Minibinder design against a bacterial LLM class flavin-dependent oxidoreductase

A phenylalanine near the start of the target chain sits where a β-strand meets a histidine-bearing helix, and this junction is the site addressed here. The target is a bacterial LLM class flavin-dependent oxidoreductase, possibly just one domain of it, and the binder is an 82-residue miniprotein. Every structure and effect below is computed, and none has been checked by experiment.

Target sequence: VAFFTRLLDDASPADRYRLALTQIQHAEEHGVERAWVAQHHFRAAEGGLPSPLVFLAHAAARTSRIRLGTGIITLPLEDPVRVAEDAVVADLLADGRIDLG

Starting binder: MEVEVESINLPEEVAELALRFLREAGPKDVNEVVRVIFELMDELSEEYGEPDSVENYNDEDGVAEIVIRITPDRILIFRIKQ

Here is the predicted structure of the unmutated complex.
Amino acid sequence: VAFFTRLLDDASPADRYRLALTQIQHAEEHGVERAWVAQHHFRAAEGGLPSPLVFLAHAAARTSRIRLGTGIITLPLEDPVRVAEDAVVADLLADGRIDLG
Amino acid sequence: MEVEVESINLPEEVAELALRFLREAGPKDVNEVVRVIFELMDELSEEYGEPDSVENYNDEDGVAEIVIRITPDRILIFRIKQ
Repeated sequence: VAFFTRLLDDASPADRYRLALTQIQHAEEHGVERAWVAQHHFRAAEGGLPSPLVFLAHAAARTSRIRLGTGIITLPLEDPVRVAEDAVVADLLADGRIDLG
Repeated sequence: MEVEVESINLPEEVAELALRFLREAGPKDVNEVVRVIFELMDELSEEYGEPDSVENYNDEDGVAEIVIRITPDRILIFRIKQ
């Protein structure tokens, strides 16, 4: 079972991250195997997640088994070396639970 | 908060069960609906097996849509309006 969320709830940016983490923790409690968080840089009103790897690393510290991923990294807007470095660090800290789509 | 339930290629009794779970829980926000949906997922899995996915979508008009995909074509959709 996979859980997908877009972080678009009508809430402050800080609350959106907290809500997403809560949803992921509930998913884990119910045996969900993967959670995917969508990145949206172009539509700030839709609650984009500008630093998905930072969020995933935080979520990994607050979960135990669920795999965590983001489906799209907008590489033209990001330095690919930095993305790769951040992904490796997040994955090592998560004991291999980070997935990039 | 209003929640509408639609089922696709599932008996109507599945949508009625979903509505019963929602009425009994009385969720006040989308996160509480998501929790109810995971509890419903557990209940349905005895008969239908583990679903392929649970998907939480929002749009810019404040309507949340949560989709349980039991298979690619057997789907339960929750639409949440303020």

In the starting model, the binder's second strand pairs with the target strand through backbone hydrogen bonds to A2 and F4. The binder's second helix lies against target Q23, H26 and H30, and reaches the phenylalanine, target F3. All mutations are in the binder, and each mutant is built on and compared with the best design so far.

Y57F is predicted to be harmless, with no real gain. Tyrosine and phenylalanine at this position on the second strand both only graze target R6, so the lost hydroxyl appears to have little to do. The starting design stays.

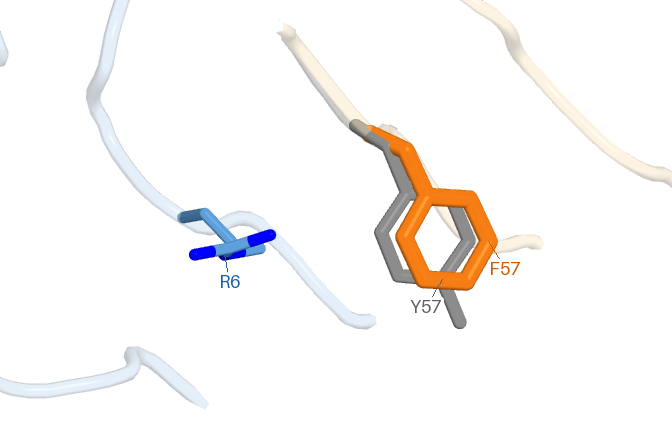
Y57F beside target R6, with the old side chain in gray, the new one in orange and target residues in blue. Only one of the repeated predictions is pictured each time, with dashes for its possible hydrogen bonds; the text counts only contacts that most of the models share.

With V34T/E50R, predicted affinity rises sharply. On the second helix, threonine rests against target Q23 as valine did. In the loop before the pairing strand, R50 keeps the contact with target V1 and adds a hydrogen bond to the backbone of target H30, while binder N31 loses its bond to target Q23. Arginine can donate to a backbone carbonyl, which glutamate cannot, but neither mutation is tested alone. Both are carried forward.

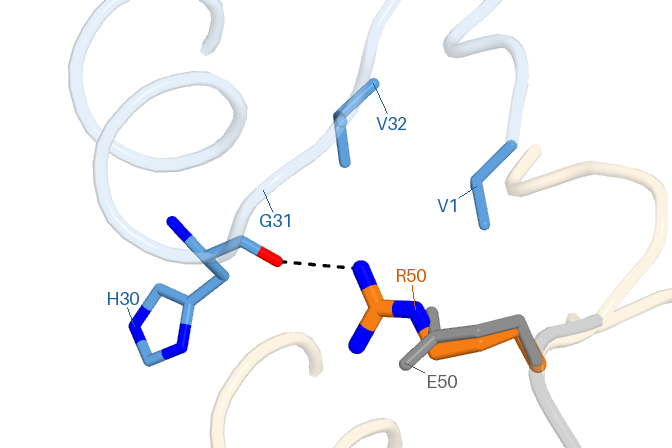
E50R with target V1, H30, G31 and V32.

V63I leaves predicted affinity about where it was. Valine, on the third strand, only brushes target Q23, and isoleucine makes no consistent contact. The extra carbon finds no evident use and is not kept.

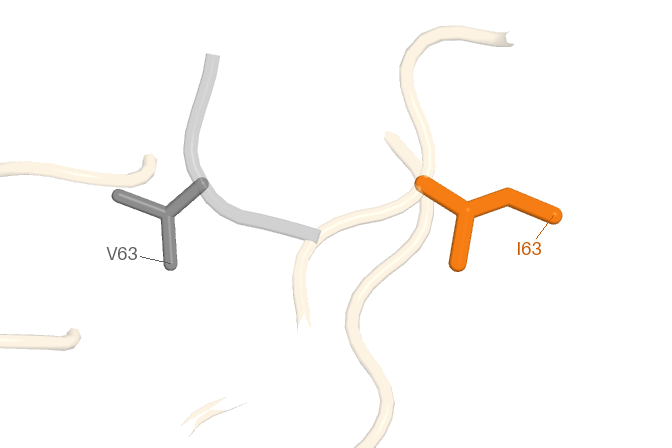
V63I, with the old binder laid onto the new pose and no target residue near enough to draw.

E39D/R50I is predicted to be very harmful, and the mutant cannot be placed reliably on the target. Binder E39, on the second helix, had leaned on target H30, and R50 had bonded to that residue's backbone. Aspartate has less reach and isoleucine has no side-chain donor, so either could be responsible. The pair is dropped.

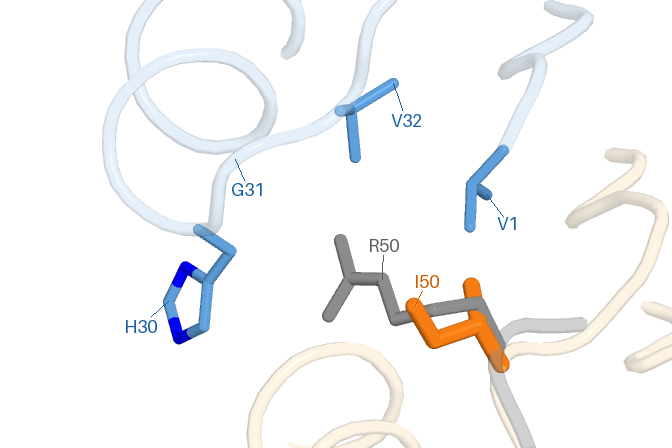
R50I with target V1, H30, G31 and V32.

P51Q makes predicted affinity fall steeply, leaving no trustworthy model of the complex. The proline lies against target V1, just before the pairing strand. Its ring restricts the backbone, and the more flexible glutamine may fail to hold the loop in shape. Proline stays.

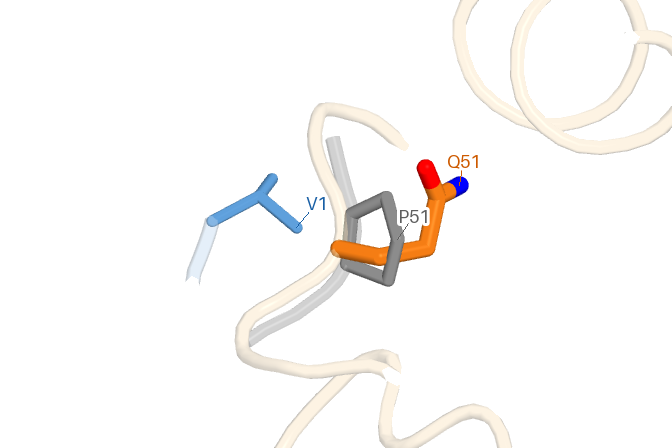
P51Q next to target V1.

Y57D makes little difference to predicted affinity. Where tyrosine had no lasting contact, aspartate forms a salt bridge with target R6. Hydrogen bonds also appear from binder N31, R50 and N56 to target Q23, G31 and R6, respectively. These additions do not explain the flat result, although exposed charges often gain little by pairing because they must shed water. The mutation is set aside.

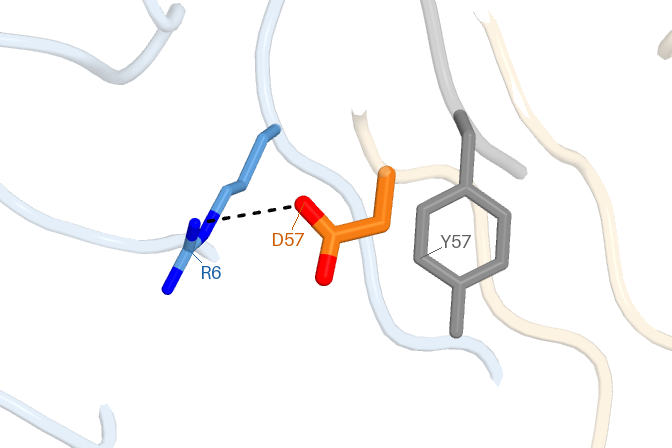
Y57D beside target R6.

Predicted affinity falls with R50S/V54I. Serine loses the hydrogen bond to the backbone of target H30 and scarcely reaches target V1. On the strand, I54 keeps valine's backbone bonds to target A2 and F4 and its packing against target F3. The contacts point to the shorter residue 50, though a cost from the bulkier isoleucine cannot be excluded. Neither is kept.

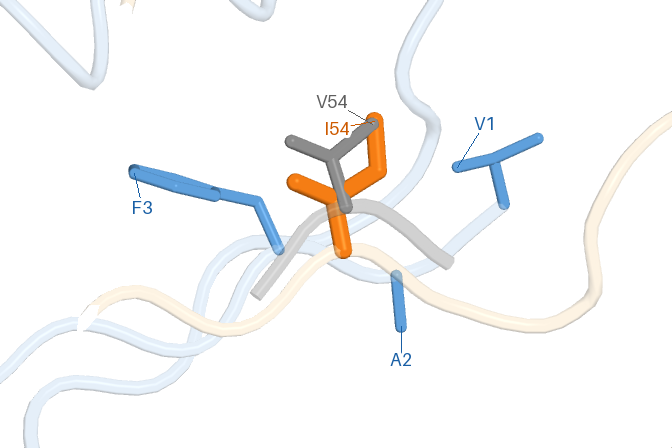
V54I with target V1, A2 and F3.

P51K is predicted to be strongly harmful and is discarded. As with glutamine, replacing the proline beside target V1 leaves the binder without a dependable position. A charged and a neutral side chain fare alike, which suggests that losing the ring matters more than the charge introduced.

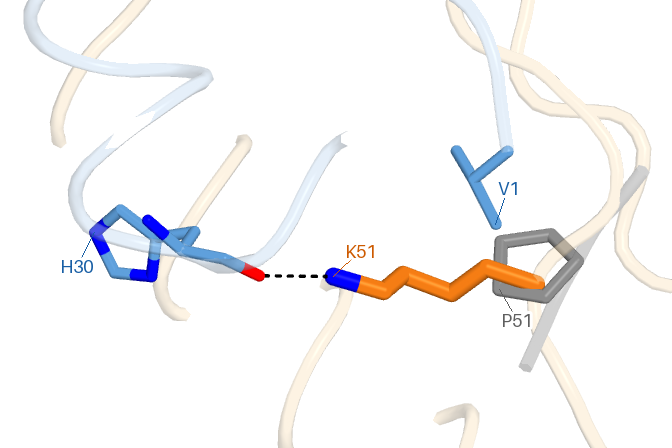
P51K near target V1 and H30.

For F38L/S53Y, predicted affinity falls a long way, and no convincing complex emerges. Binder F38 had reached from the second helix into a pocket formed by target F3, H26, A27, H30 and V32, while S53 lay against target F4. Leucine may underfill the pocket, or tyrosine may crowd the strand pairing. Both are rejected.

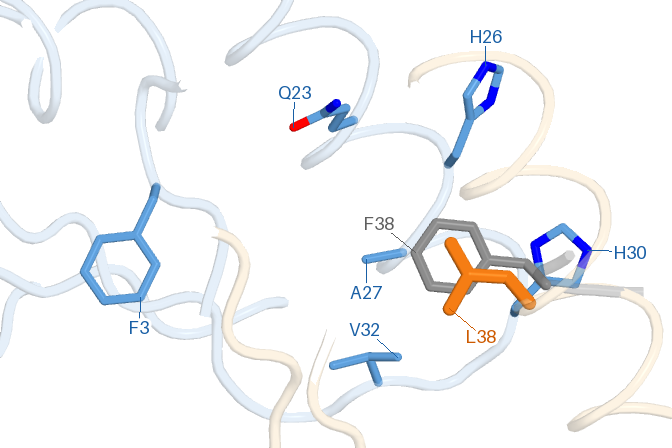
F38L among target F3, Q23, H26, A27, H30 and V32.

D52L/V63A is also predicted to be very harmful, with no reliable placement. Binder D52 had begun the strand pairing with a backbone bond to target A2, and V63 had hardly met target Q23. Leucine can make the same backbone bond in principle, so the contacts leave the loss unexplained; either mutation might disturb the binder's own fold. The pair is not kept.

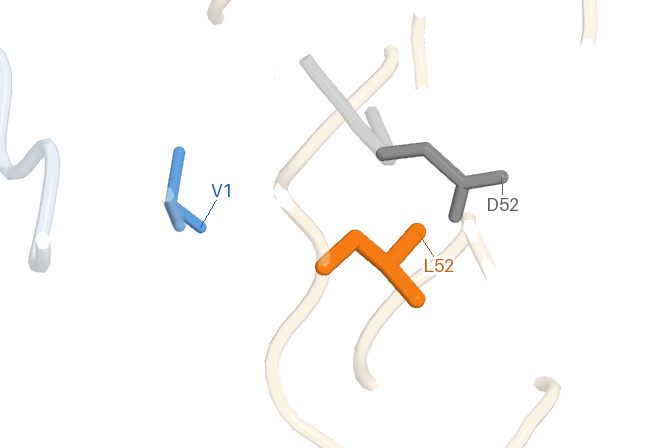
D52L next to target V1.

R35L is predicted to be helpful. Arginine at this second-helix position had packed only against target H26. Leucine lies across target T22, Q23 and H26, and its backbone hydrogen-bonds to H26. Nearby, binder N31 regains its bond to target Q23, T34 meets target F3 and M41 meets target V1. A compact nonpolar side chain seems to let the two helices settle together more snugly. This mutant becomes the best design so far.

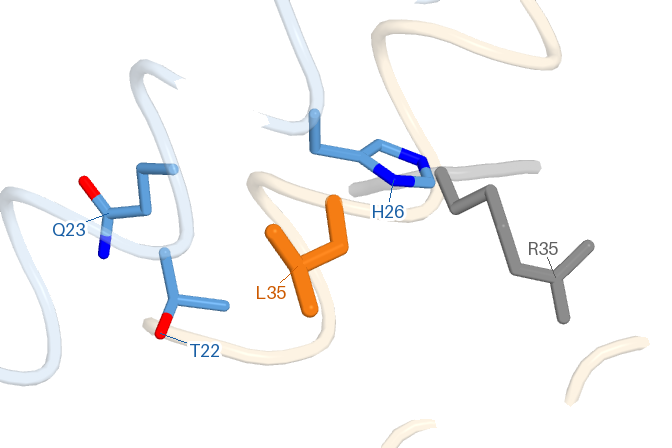
R35L against target T22, Q23 and H26.

With F38Q/Q82R, predicted affinity falls heavily and the binder's placement becomes uncertain. Q82, the binder's last residue, had no regular contact with the target, whereas F38 filled the pocket beside target F3. Putting a polar amide in that largely nonpolar space is the likelier cause, though the two are not separated. Both are dropped.

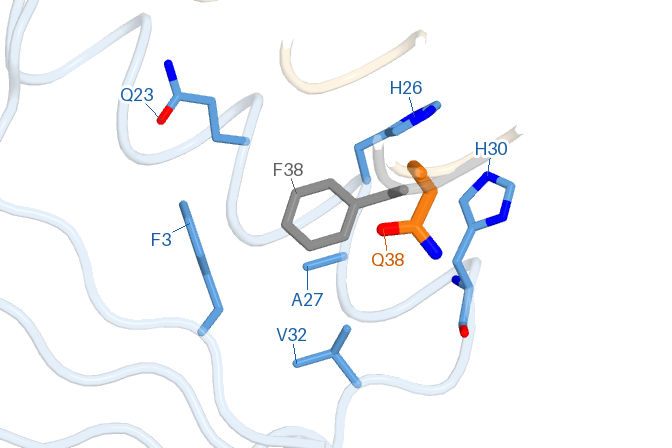
F38Q with target F3, Q23, H26, A27, H30 and V32, the mutant laid onto the earlier design's pose.

Y57D, now on the design carrying L35, is again predicted to be neutral. Tyrosine had just grazed target L8, and aspartate instead packs and forms a salt bridge with target R6. The charge pair is reproducible but brings no clear advantage, so tyrosine remains.

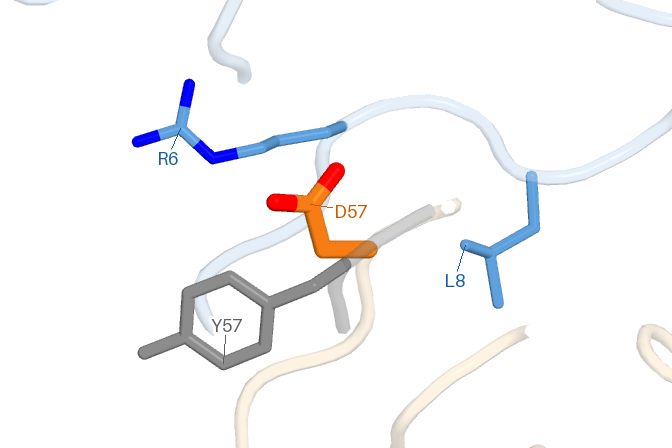
Y57D with target R6 and L8.

P51V is predicted to be severely harmful. Proline and valine both touch target V1 only lightly here, but neighboring binder R50 loses its packing on V1 and its bond to the backbone of target H30. This supports the idea that proline works by shaping the loop and positioning the arginine, so it is retained.

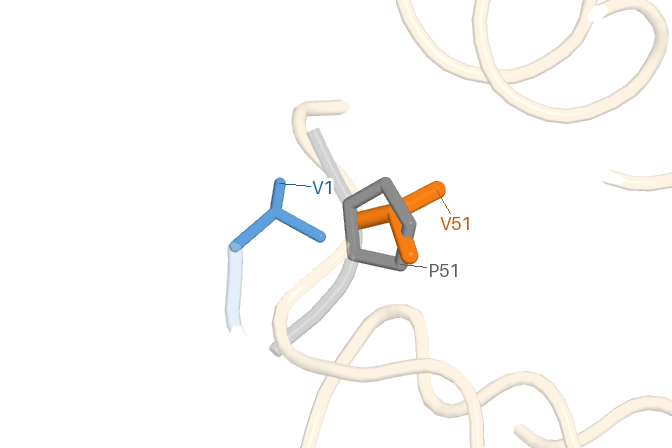
P51V next to target V1.

Predicted affinity holds steady with N56D. Both residues pair with the backbone of target F4, hydrogen-bond to target T5 and the backbone of R6, and pack against target T5 and L8. The similarly shaped aspartate evidently serves this strand position about as well, and asparagine stays.

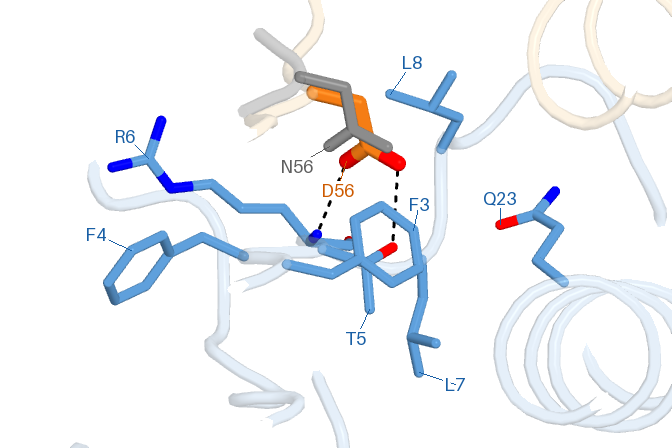
N56D with target F3 through L8 and Q23.

F38V on its own makes predicted affinity fall drastically, and no credible binding arrangement remains. Valine is nonpolar but probably too short to span target F3, H26, A27, H30 and V32 as the aromatic ring does. This isolates the importance of binder F38, which stays, and fits the earlier mutants containing leucine or glutamine there.

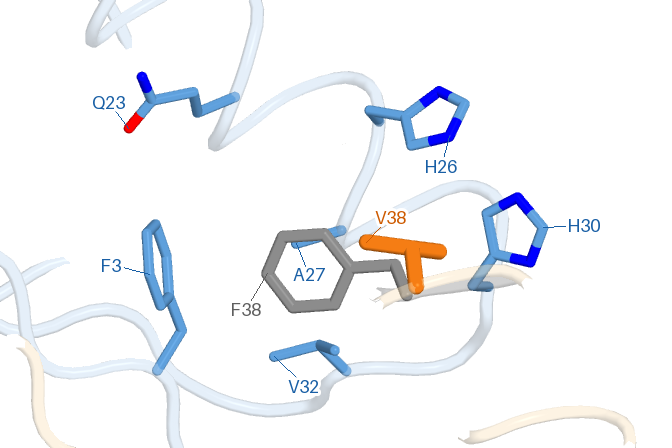
F38V with target F3, Q23, H26, A27, H30 and V32, the mutant laid onto the earlier design's pose.

N58L raises predicted affinity. Both side chains pack against target L8 at the far end of the pairing strand, but leucine offers a nonpolar surface that plausibly suits that partner better than an amide. Binder E39 also gains a hydrogen bond to target H26. The mutation is carried forward.

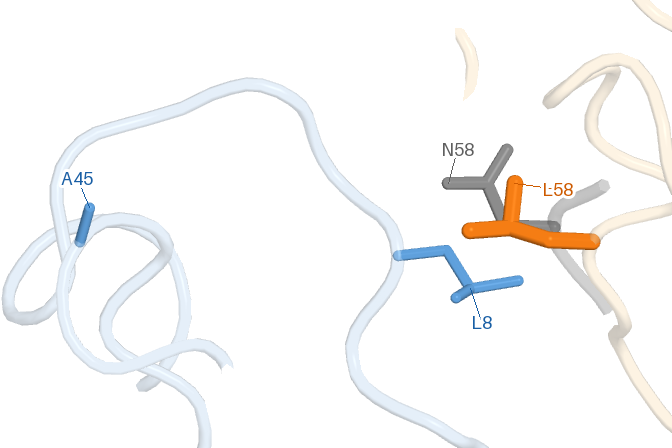
N58L with target L8 and A45.

E16R/Y57D is predicted to be harmful. Position 16, on the binder's first helix, stays clear of the target with either residue. D57 goes beyond tyrosine's packing on target R6, forming the salt bridge and a hydrogen bond to target H40. Elsewhere, binder V30 meets target L8 and N56 shifts its contacts, while binder N31 and E39 lose bonds to target D9 and H26. Y57D was neutral on earlier designs, which casts suspicion on the charge reversal at 16, but that is not tested alone. Neither is kept.

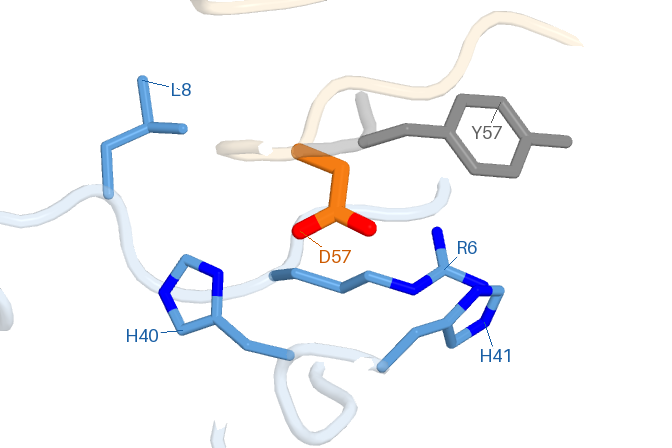
Y57D with target R6, L8, H40 and H41.

The best design overall carries V34T/R35L/E50R/N58L. Its predicted affinity is far above that of the starting binder, and its interface is modelled with confidence.

Final binder: MEVEVESINLPEEVAELALRFLREAGPKDVNEVTLVIFELMDELSEEYGRPDSVENYLDEDGVAEIVIRITPDRILIFRIKQ

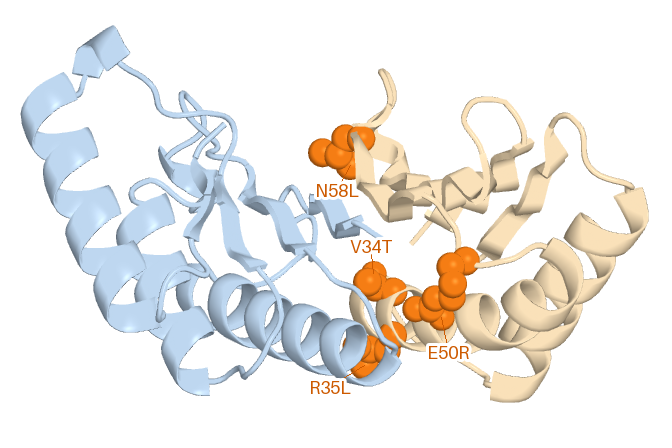
The whole final complex, with the target in pale blue, the binder in pale orange and the side chains that differ from the start as orange spheres.

For this target, the predictions favor a binder strand that pairs with target A2 and F4 through positions 52, 54 and 56, alongside a helix that places a large aromatic residue, F38, in the pocket between target F3, H26, A27, H30 and V32. They favor leucine at binder position 35, against target T22, Q23 and H26, and at 58, against target L8. In the connecting loop they favor proline at 51 and a long hydrogen-bond donor, arginine, at 50 to reach the backbone of target H30, although R50 is only ever introduced together with T34.

The predictions tolerate asparagine or aspartate at binder position 56, valine or isoleucine at 63, and several side chains at 57, where a salt bridge to target R6 adds no clear benefit. They argue most firmly against replacing P51 or shrinking F38, and, on the evidence of double mutants only, against a polar residue at 38 or a short or nonpolar one at 50.